Designing a minibinder against the arsenical resistance operon repressor

The surface that the binder covers on the bacterial arsenical resistance operon repressor is mostly helical, formed by one stretch near the start of the chain and another near its end. The binder is an 80-residue minibinder with two helices.

Target sequence: MNENKLSTLLKAVSDATRRSLLTVLCQQGRTRVTDLARIYDLSLNAVSKHIKVLEKAGLVRRETIGRTHWIAAELTQITAIEDWFKSLKSIWALRLDNFNELMTGGDKNNE

Starting binder: SRARRMMNKLLAEMTEFARDTYAEIRKMVGGDPEVIRILVSPLEAQVAASKARLRRIVAKHEARQRRRAASGSGSKSKSQ

Co-folded model of the target and the binder:
């Protein structure tokens, strides 16, 4: 795992507004930057700063058609976070399974 | 009891793992408290769930041992 990439992804999704932006983009599809600013009651500059953080993390892509800037969700990079949590979760599950077998195996000697 | 000693050792290992992992998270994200909270909270929940499962395993084992002792007064059957 690239530690810098994981850190960038985790920082990008740590902010509640940025999580909401990703959710809206997944639900509605690509959305104009001006419409996102209106949805969140933010200045265009403020919403653009959030979008830049997401874009640097690879979680959105920008499409410019004429003078209109569209933002679309790009969720392929989220798998790095999923994989990291899966690895943490699995470490103890195997060890506890083995421990449970040991405790159950000991019971057979006394039946 | 041997089961309790084994449990206490595993609980200590889980605690050490959590401490080391929290330290790595702080290093990775540079001390931002909101990012640390978001990352640490799911890990804390996972560690707590693992500790709870471990305690249930031992409690079941000890309950089986108590029932065997109570019903086995007068004879021990082991096949022996």
């Amino acid at each position: 795992m690239n530690e810098n990439k994981l850190s960038t992804l985790l920082k990008a999704v740590s902010d509640a507004t940025r999580r909401s932006l990703l959710t809206v983009l997944c639900q509605q599809g690509r959305t104009r930057v001006t419409d996102l600013a209106r949805i969140y009651d933010l200045s265009l500059n403020a919403v653009s700063k959030h979008i830049k953080v997401l874009e640097k993390a690879g979680l959105v892509r920008r499409e410019t058609i004429g003078r209109t800037h569209w933002i679309a969700a790009e969720l392929t990079q989220i798998t790095a976070i999923e994989d990291w949590f899966k690895s943490l979760k699995s470490i103890w599950a195997l060890r506890l399974d083995n421990f449970n077998e040991l405790m159950t195996g000991g019971d057979k000697n006394n039946e | 009891s041997r089961a309790r000693r084994m449990m206490n050792k595993l609980l200590a290992e889980m605690t050490e793992f959590a401490r080391d992992t929290y330290a790595e998270i702080r290093k990775m994200v540079g001390g931002d408290p909101e990012v640390i909270r978001i990352l640490v909270s799911p890990l804390e929940a996972q560690v707590a769930a693992s500790k709870a499962r471990l305690r249930r395993i031992v409690a079941k084992h000890e309950a089986r041992q108590r029932r065997r002792a109570a019903s086995g007064s007068g004879s021990k059957s082991k096949s022996q």

Every structure here is modelled, and every verdict on binding is a prediction from that model rather than a measurement. Mutated positions belong to the binder, and the residues they touch belong to the target. Each mutant is made from the best design so far.

Problem. The starting design has no reliable placement, so its contacts are unknown. In the model, do S to A at positions 50 and 77 and K to V at position 78 tighten or loosen the complex?

Solution. Neither; the modelled complex is about the same, and the starting design stays. The placement remains uncertain.

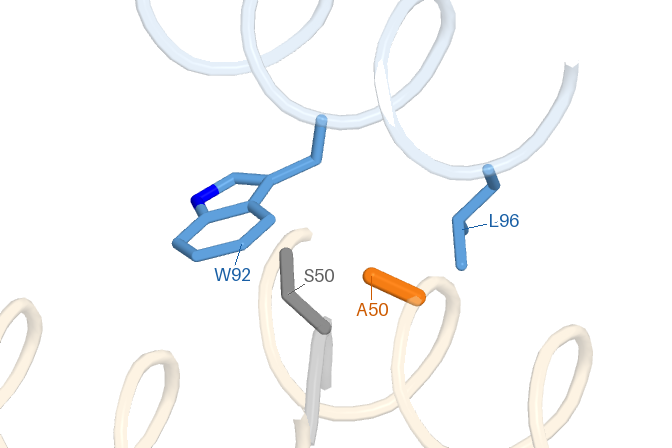
S to A at position 50 near target W92 and L96, with the old side chain gray, the new one orange and target residues blue. These views use one predicted model apiece and draw its polar contacts as dashes; only those that persist from model to model count as bonds in the text.

Problem. What is the verdict on L to M at position 10, Q to V at 46, S to T at 50 and R to E at 64, all helical sites?

Solution. Neutral. Predicted binding is essentially unchanged, there is still no dependable pose, and the mutations are dropped.

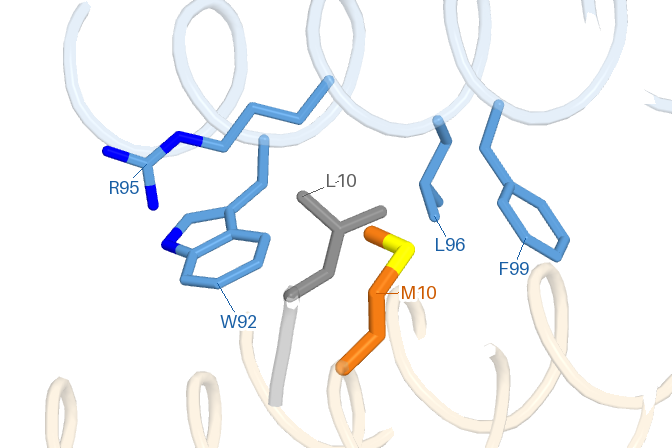
L to M at position 10, with target W92, R95, L96 and F99.

Problem. Do M to Y at position 6 and M to V at 14, in the first helix, with Q to T at 80, in the tail, improve binding?

Solution. No, the prediction is a regression. Neither design docks convincingly, so contacts cannot explain it.

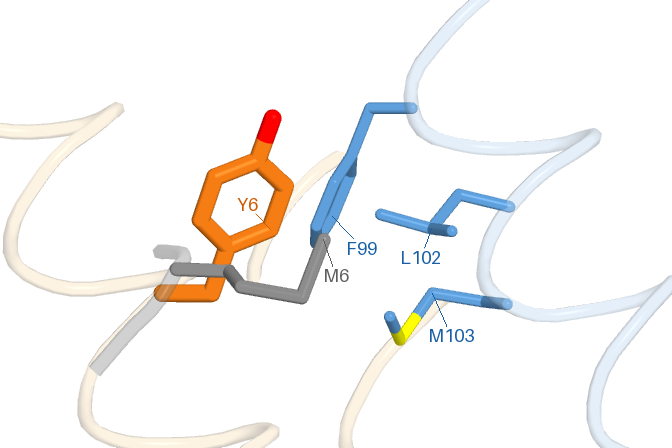
M to Y at position 6, with target F99, L102 and M103.

Problem. Compare the starting design with a mutant whose helices carry A to L at position 3, V to R at 35 and L to M at 39. Which binds more tightly?

Solution. The starting design does, by prediction. The mutant also lacks a trustworthy placement, leaving the cause open.

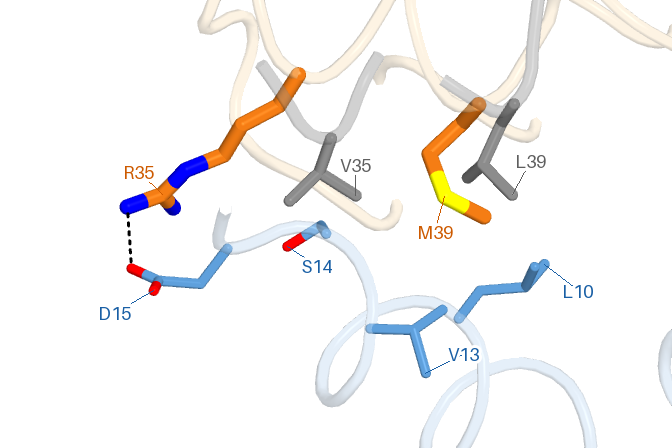
V to R at position 35 and L to M at 39 near target L10, V13, S14 and D15, with the old binder laid onto the new pose.

Problem. Evaluate the effect on affinity of P to R at position 42 and S to A at 50, in the second helix, with K to V at 78.

Solution. Predicted affinity increases, and all three are kept. The binder now has a definite pose: R42 forms a salt bridge with target E82 and rests on F85, A50 grazes W92 and L96, and V78 makes no lasting contact. The latter two mutations appeared in the neutral first mutant, which points to R42. It probably helps by pairing charges and replacing a helix-distorting proline.

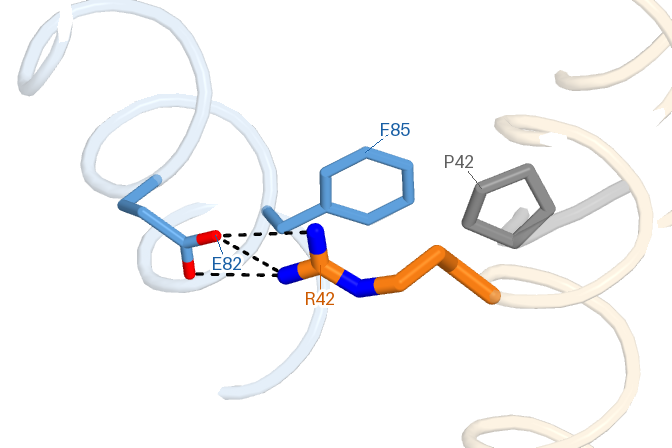
P to R at position 42, with target E82 and F85.

Problem. Binder T21, in the first helix, has no stable contact. Does T to I at position 21 tighten or loosen the modelled complex?

Solution. It tightens the modelled complex and is kept. I21 lies against target W84 and L88, and binder Q46 gains contact with K89. Isoleucine likely suits this hydrophobic patch better than the smaller, polar threonine.

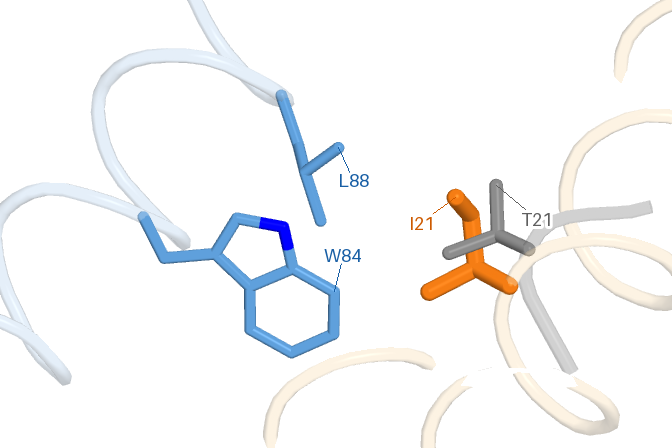
T to I at position 21, with target W84 and L88.

Problem. Binder A3 grazes M103, and D32 touches S14, hydrogen-bonds to the D15 backbone and pairs with R19. Binder R53 meets L96 and D97, while L54 covers L96 and F99. What is the verdict on A to Y at position 3, D to Y at 32, R to M at 53 and L to M at 54?

Solution. Unfavorable, with far weaker predicted binding and no reliable pose. Losing the salt bridges to target R19 and D97 may contribute, but no mutation is isolated.

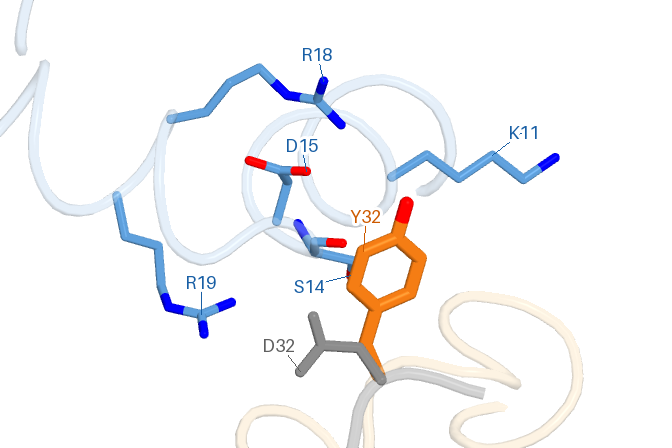
D to Y at position 32 near target S14, D15 and R19, with the mutant laid onto the earlier pose.

Problem. Binder Q46 hydrogen-bonds to the F85 backbone and leans on K89. Is Q to M at position 46 an improvement?

Solution. No; predicted binding is about the same, and Q46 stays. Methionine contacts target L88 and K89, perhaps offsetting the lost hydrogen bond, while binder E34 stops resting on R19.

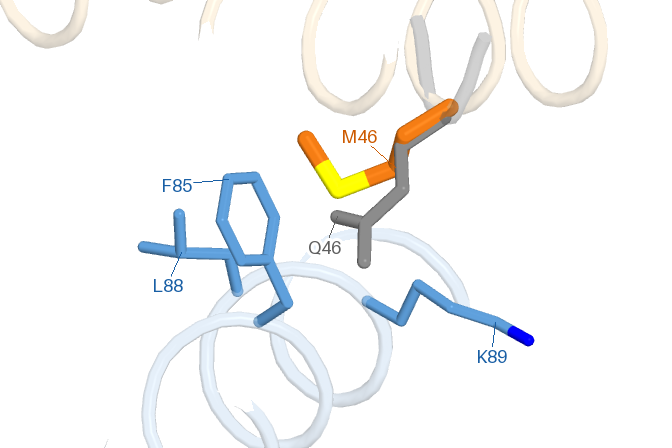
Q to M at position 46, with target F85, L88 and K89.

Problem. A mutant carries K to Q at position 9, T to D at 15, I to A at 38 and Q to I at 46. Of the old residues, only Q46 holds the target, at F85 and K89. Which binds more tightly, the mutant or the best design so far?

Solution. The mutant, in the model, and all four mutations carry forward. I46 sits against target F85 and K89, binder A50 settles onto W92, and the other new residues make no lasting contact. Better nonpolar packing is plausible, though I46 cannot take sole credit.

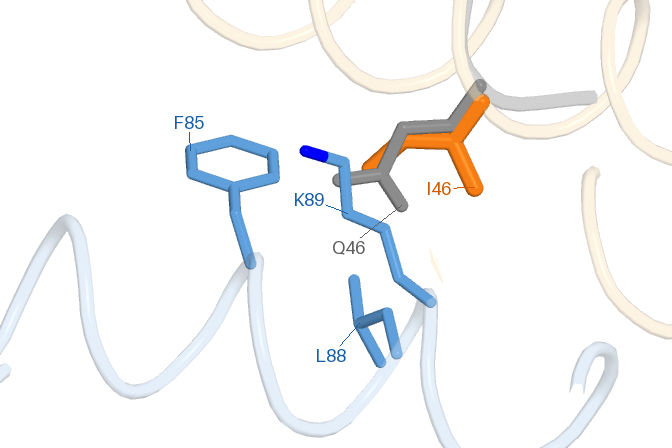
Q to I at position 46, with target F85, L88 and K89.

Problem. Binder M28 nestles among target L6, S7, L10 and W84, and I57 covers L96, F99, N100 and M103. Binder D32 and L54 retain their earlier contacts. Evaluate M to Y at position 28, D to N at 32, L to V at 54 and I to Q at 57.

Solution. Predicted affinity falls sharply, and the placement becomes uncertain. Removing a charge while reshaping several hydrophobic contacts probably disturbs too much at once.

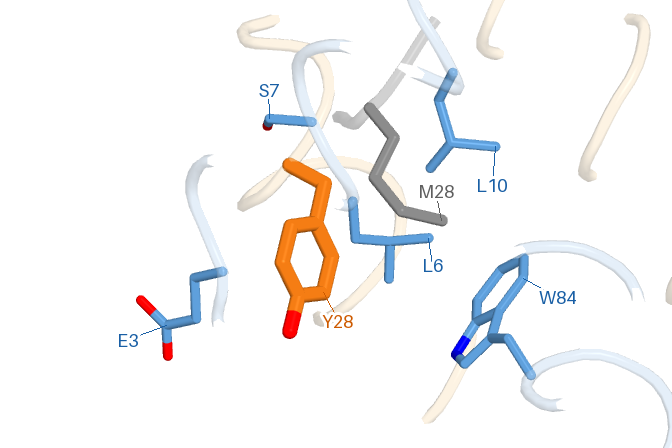
M to Y at position 28, with target E3, L6, S7, L10 and W84.

Problem. Binder L10 touches F99, Q65 hydrogen-bonds to D107, and A23 has no stable partner. Do L to M at position 10, A to R at 23 and Q to M at 65 tighten or loosen the complex?

Solution. Neither, in the model, so none is kept. M10 still touches F99, R23 finds no partner, and M65 only brushes D107 and N110. Methionine seems an adequate substitute for leucine here.

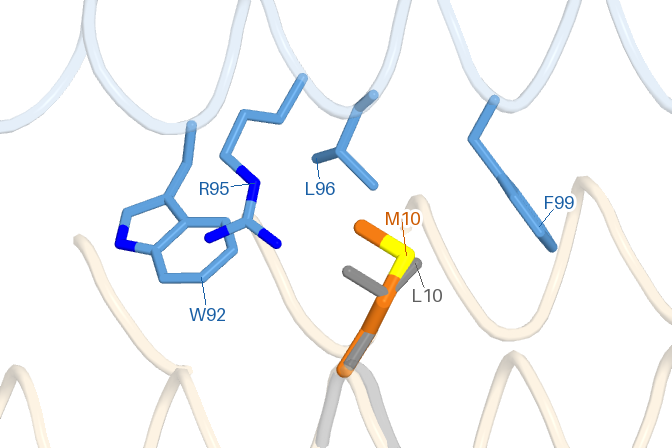
L to M at position 10, with target W92, R95, L96 and F99.

Problem. Binder L10 touches F99, L54 covers L96 and F99, and P33 has no lasting contact. What is the verdict on L to M at position 10, P to E at 33 and L to V at 54?

Solution. Unfavorable, with much weaker predicted binding. M10 keeps its contact and E33 gains none, but V54 scarcely reaches L96 and F99, and binder V29 loses target L10. Since M10 was tolerated before, the shorter valine is the likeliest cause, although E33 could alter the start of the second helix.

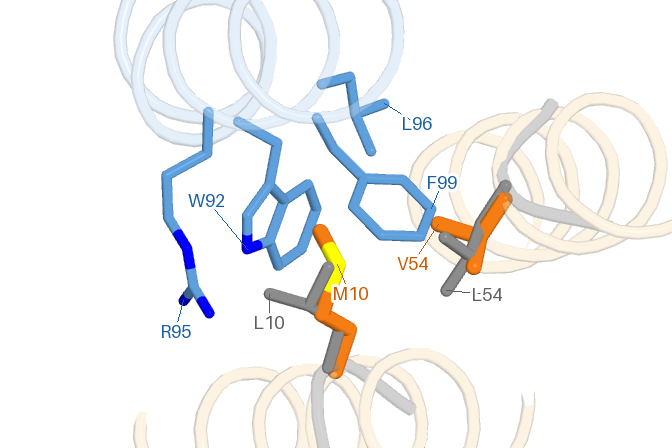
L to M at position 10 and L to V at 54, with target W92, R95, L96 and F99.

Problem. Binder M28 and L54 occupy their hydrophobic patches, and R68 skims G106 and D107. Do M to E at position 28, L to R at 54 and R to N at 68 improve binding?

Solution. No, a large regression is predicted, with no dependable pose. Placing charges against nonpolar surfaces is probably costly, because they must shed water.

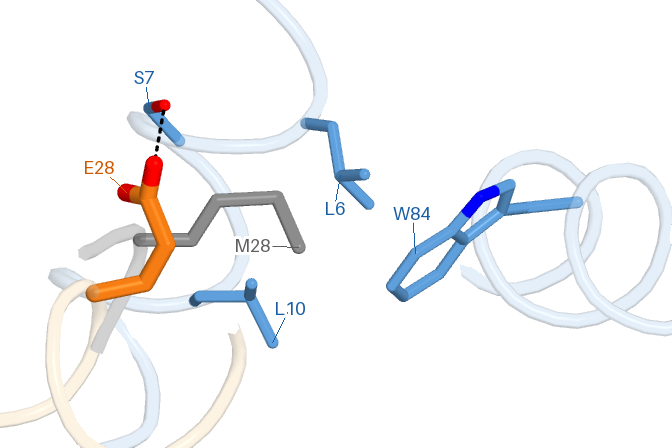
M to E at position 28, with target L6, S7, L10 and W84.

Problem. A mutant carries A to D at position 12, F to W at 17, Y to R at 22 and A to E at 63. Of these, only F17 holds the target, at L88 and W92. Does the mutant or the best design so far bind more tightly?

Solution. Neither; they look equivalent in the model, and the mutant is set aside. W17 meets the same residues and the others stay free, so the larger ring appears to add little.

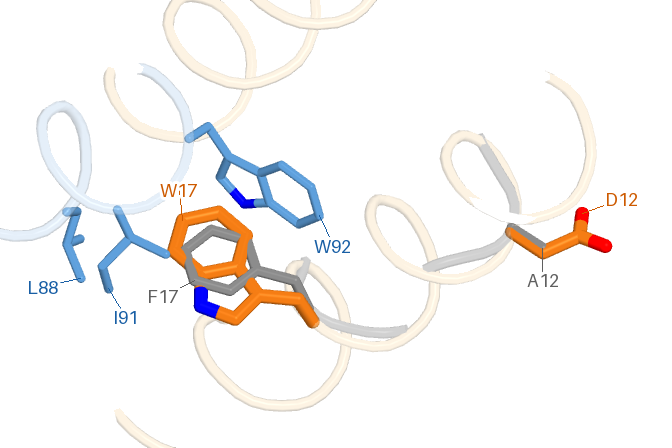
F to W at position 17 and A to D at 12, with target L88, I91 and W92.

Problem. Evaluate R to I at position 4, E to Q at 24 and K to R at 27, first-helix sites without stable target contacts.

Solution. Predicted affinity increases, and all three are kept. Q24 touches target E3, R27 forms a salt bridge with it, and I4 stays free. Binder M6 gains M103, and M28 gains E3 and a backbone hydrogen bond to S7, while D32 loses its bond to target D15. Removing a negative charge near E3 and supplying a partner for it likely help together.

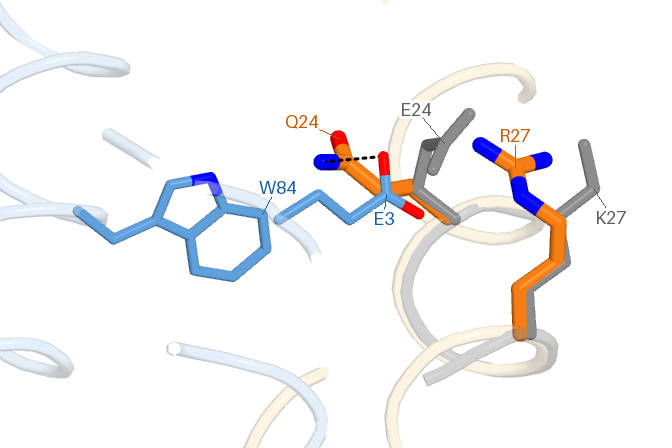
E to Q at position 24 and K to R at 27, with target E3 and W84.

Problem. Binder Q24 touches E3, V35 touches S14, and R68 now holds D107 by a salt bridge and a hydrogen bond. Do Q to Y at position 24, V to S at 35 and R to V at 68 tighten or loosen the complex?

Solution. They loosen the modelled complex greatly. Y24 adds W84, but S35 only grazes S14 and V68 releases D107. Binder R27 loses its salt bridge, and M28 loses target L6 and L10. Damage at both ends of the interface probably adds up.

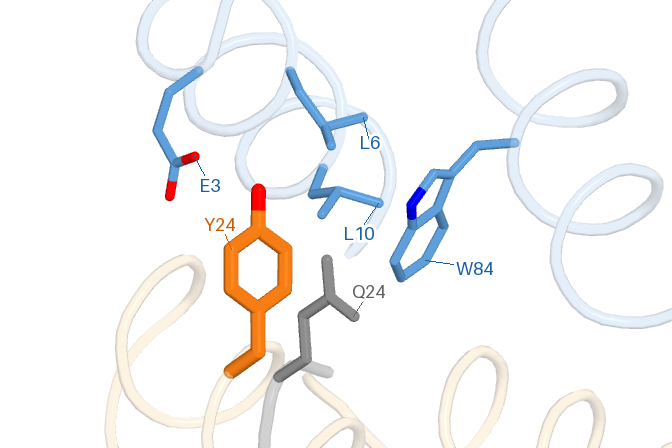
Q to Y at position 24, with target E3, L6, L10 and W84.

Problem. Binder M6 covers F99, L102 and M103, A50 touches W92, and R68 holds D107. What is the verdict on M to E at position 6, A to K at 50 and R to M at 68?

Solution. Unfavorable, with weaker predicted binding. E6 retains only F99, M68 loses D107, and binder R53 loses its hydrogen bond to the A93 backbone. K50 reaches K89, W92 and L96, apparently without making up the difference.

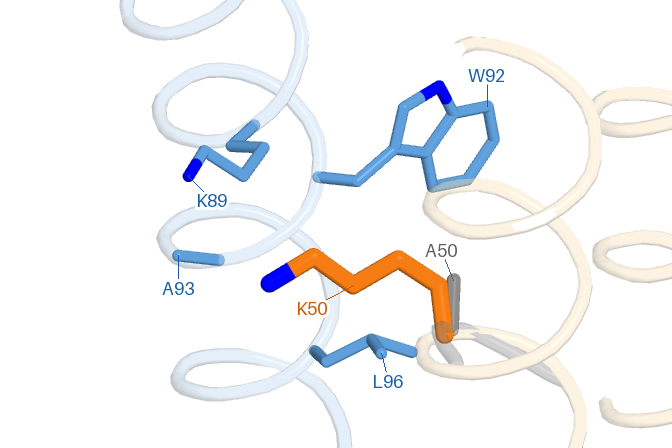
A to K at position 50, with target K89, W92, A93 and L96.

Problem. Binder D32, in the loop between the helices, touches S14 and pairs with R19. Is D to S at position 32 an improvement?

Solution. No, a regression is predicted. S32 keeps S14 but loses the salt bridge; binder V35 also leaves S14, and R68 loses its salt bridge to D107. This lone mutation suggests that a negative charge facing R19 helps seat the binder.

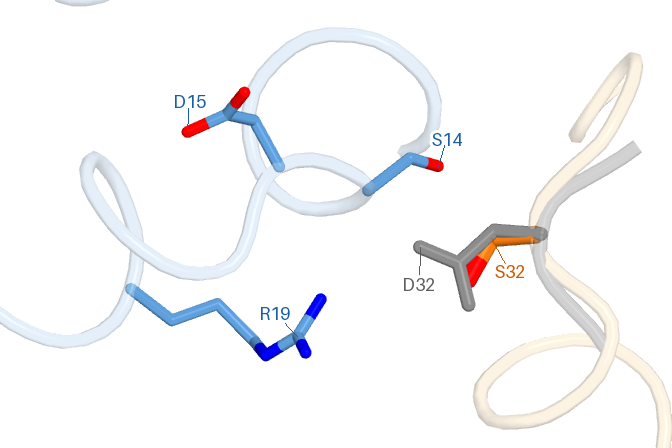
D to S at position 32, with target S14, D15 and R19.

The best design overall is the mutant that introduces I4, Q24 and R27, inheriting Q9, D15, I21, A38, R42, I46, A50 and V78. It is predicted to bind far better than the start.

Final binder: SRAIRMMNQLLAEMDEFARDIYAQIRRMVGGDPEVIRALVSRLEAIVAAAKARLRRIVAKHEARQRRRAASGSGSKSVSQ

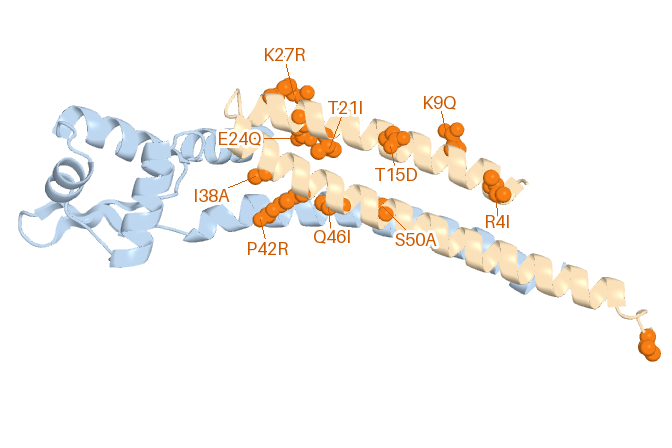
The final complex, with the target pale blue, the binder pale orange and side chains that differ from the start as orange spheres.

The predictions favor a continuous hydrophobic face. Binder M28 fits among target L6, L10 and W84, I21 covers W84 and L88, and I46 meets F85 and K89. An aromatic residue at position 17 suits target L88 and W92, while binder M6, L10, L54 and I57 together cover target L96, F99 and M103.

Around that face, they favor complementary charges: aspartate at position 32 for target R19, arginines at 27, 42, 53 and 68 for target E3, E82, D97 and D107 respectively, and neutral glutamine at 24 beside E3. They argue against proline at 42, removing those salt bridges, and putting charges on the hydrophobic patches. Binder M28 and L54 look best left alone, since every mutant altering either fares far worse in the model, although always alongside other mutations.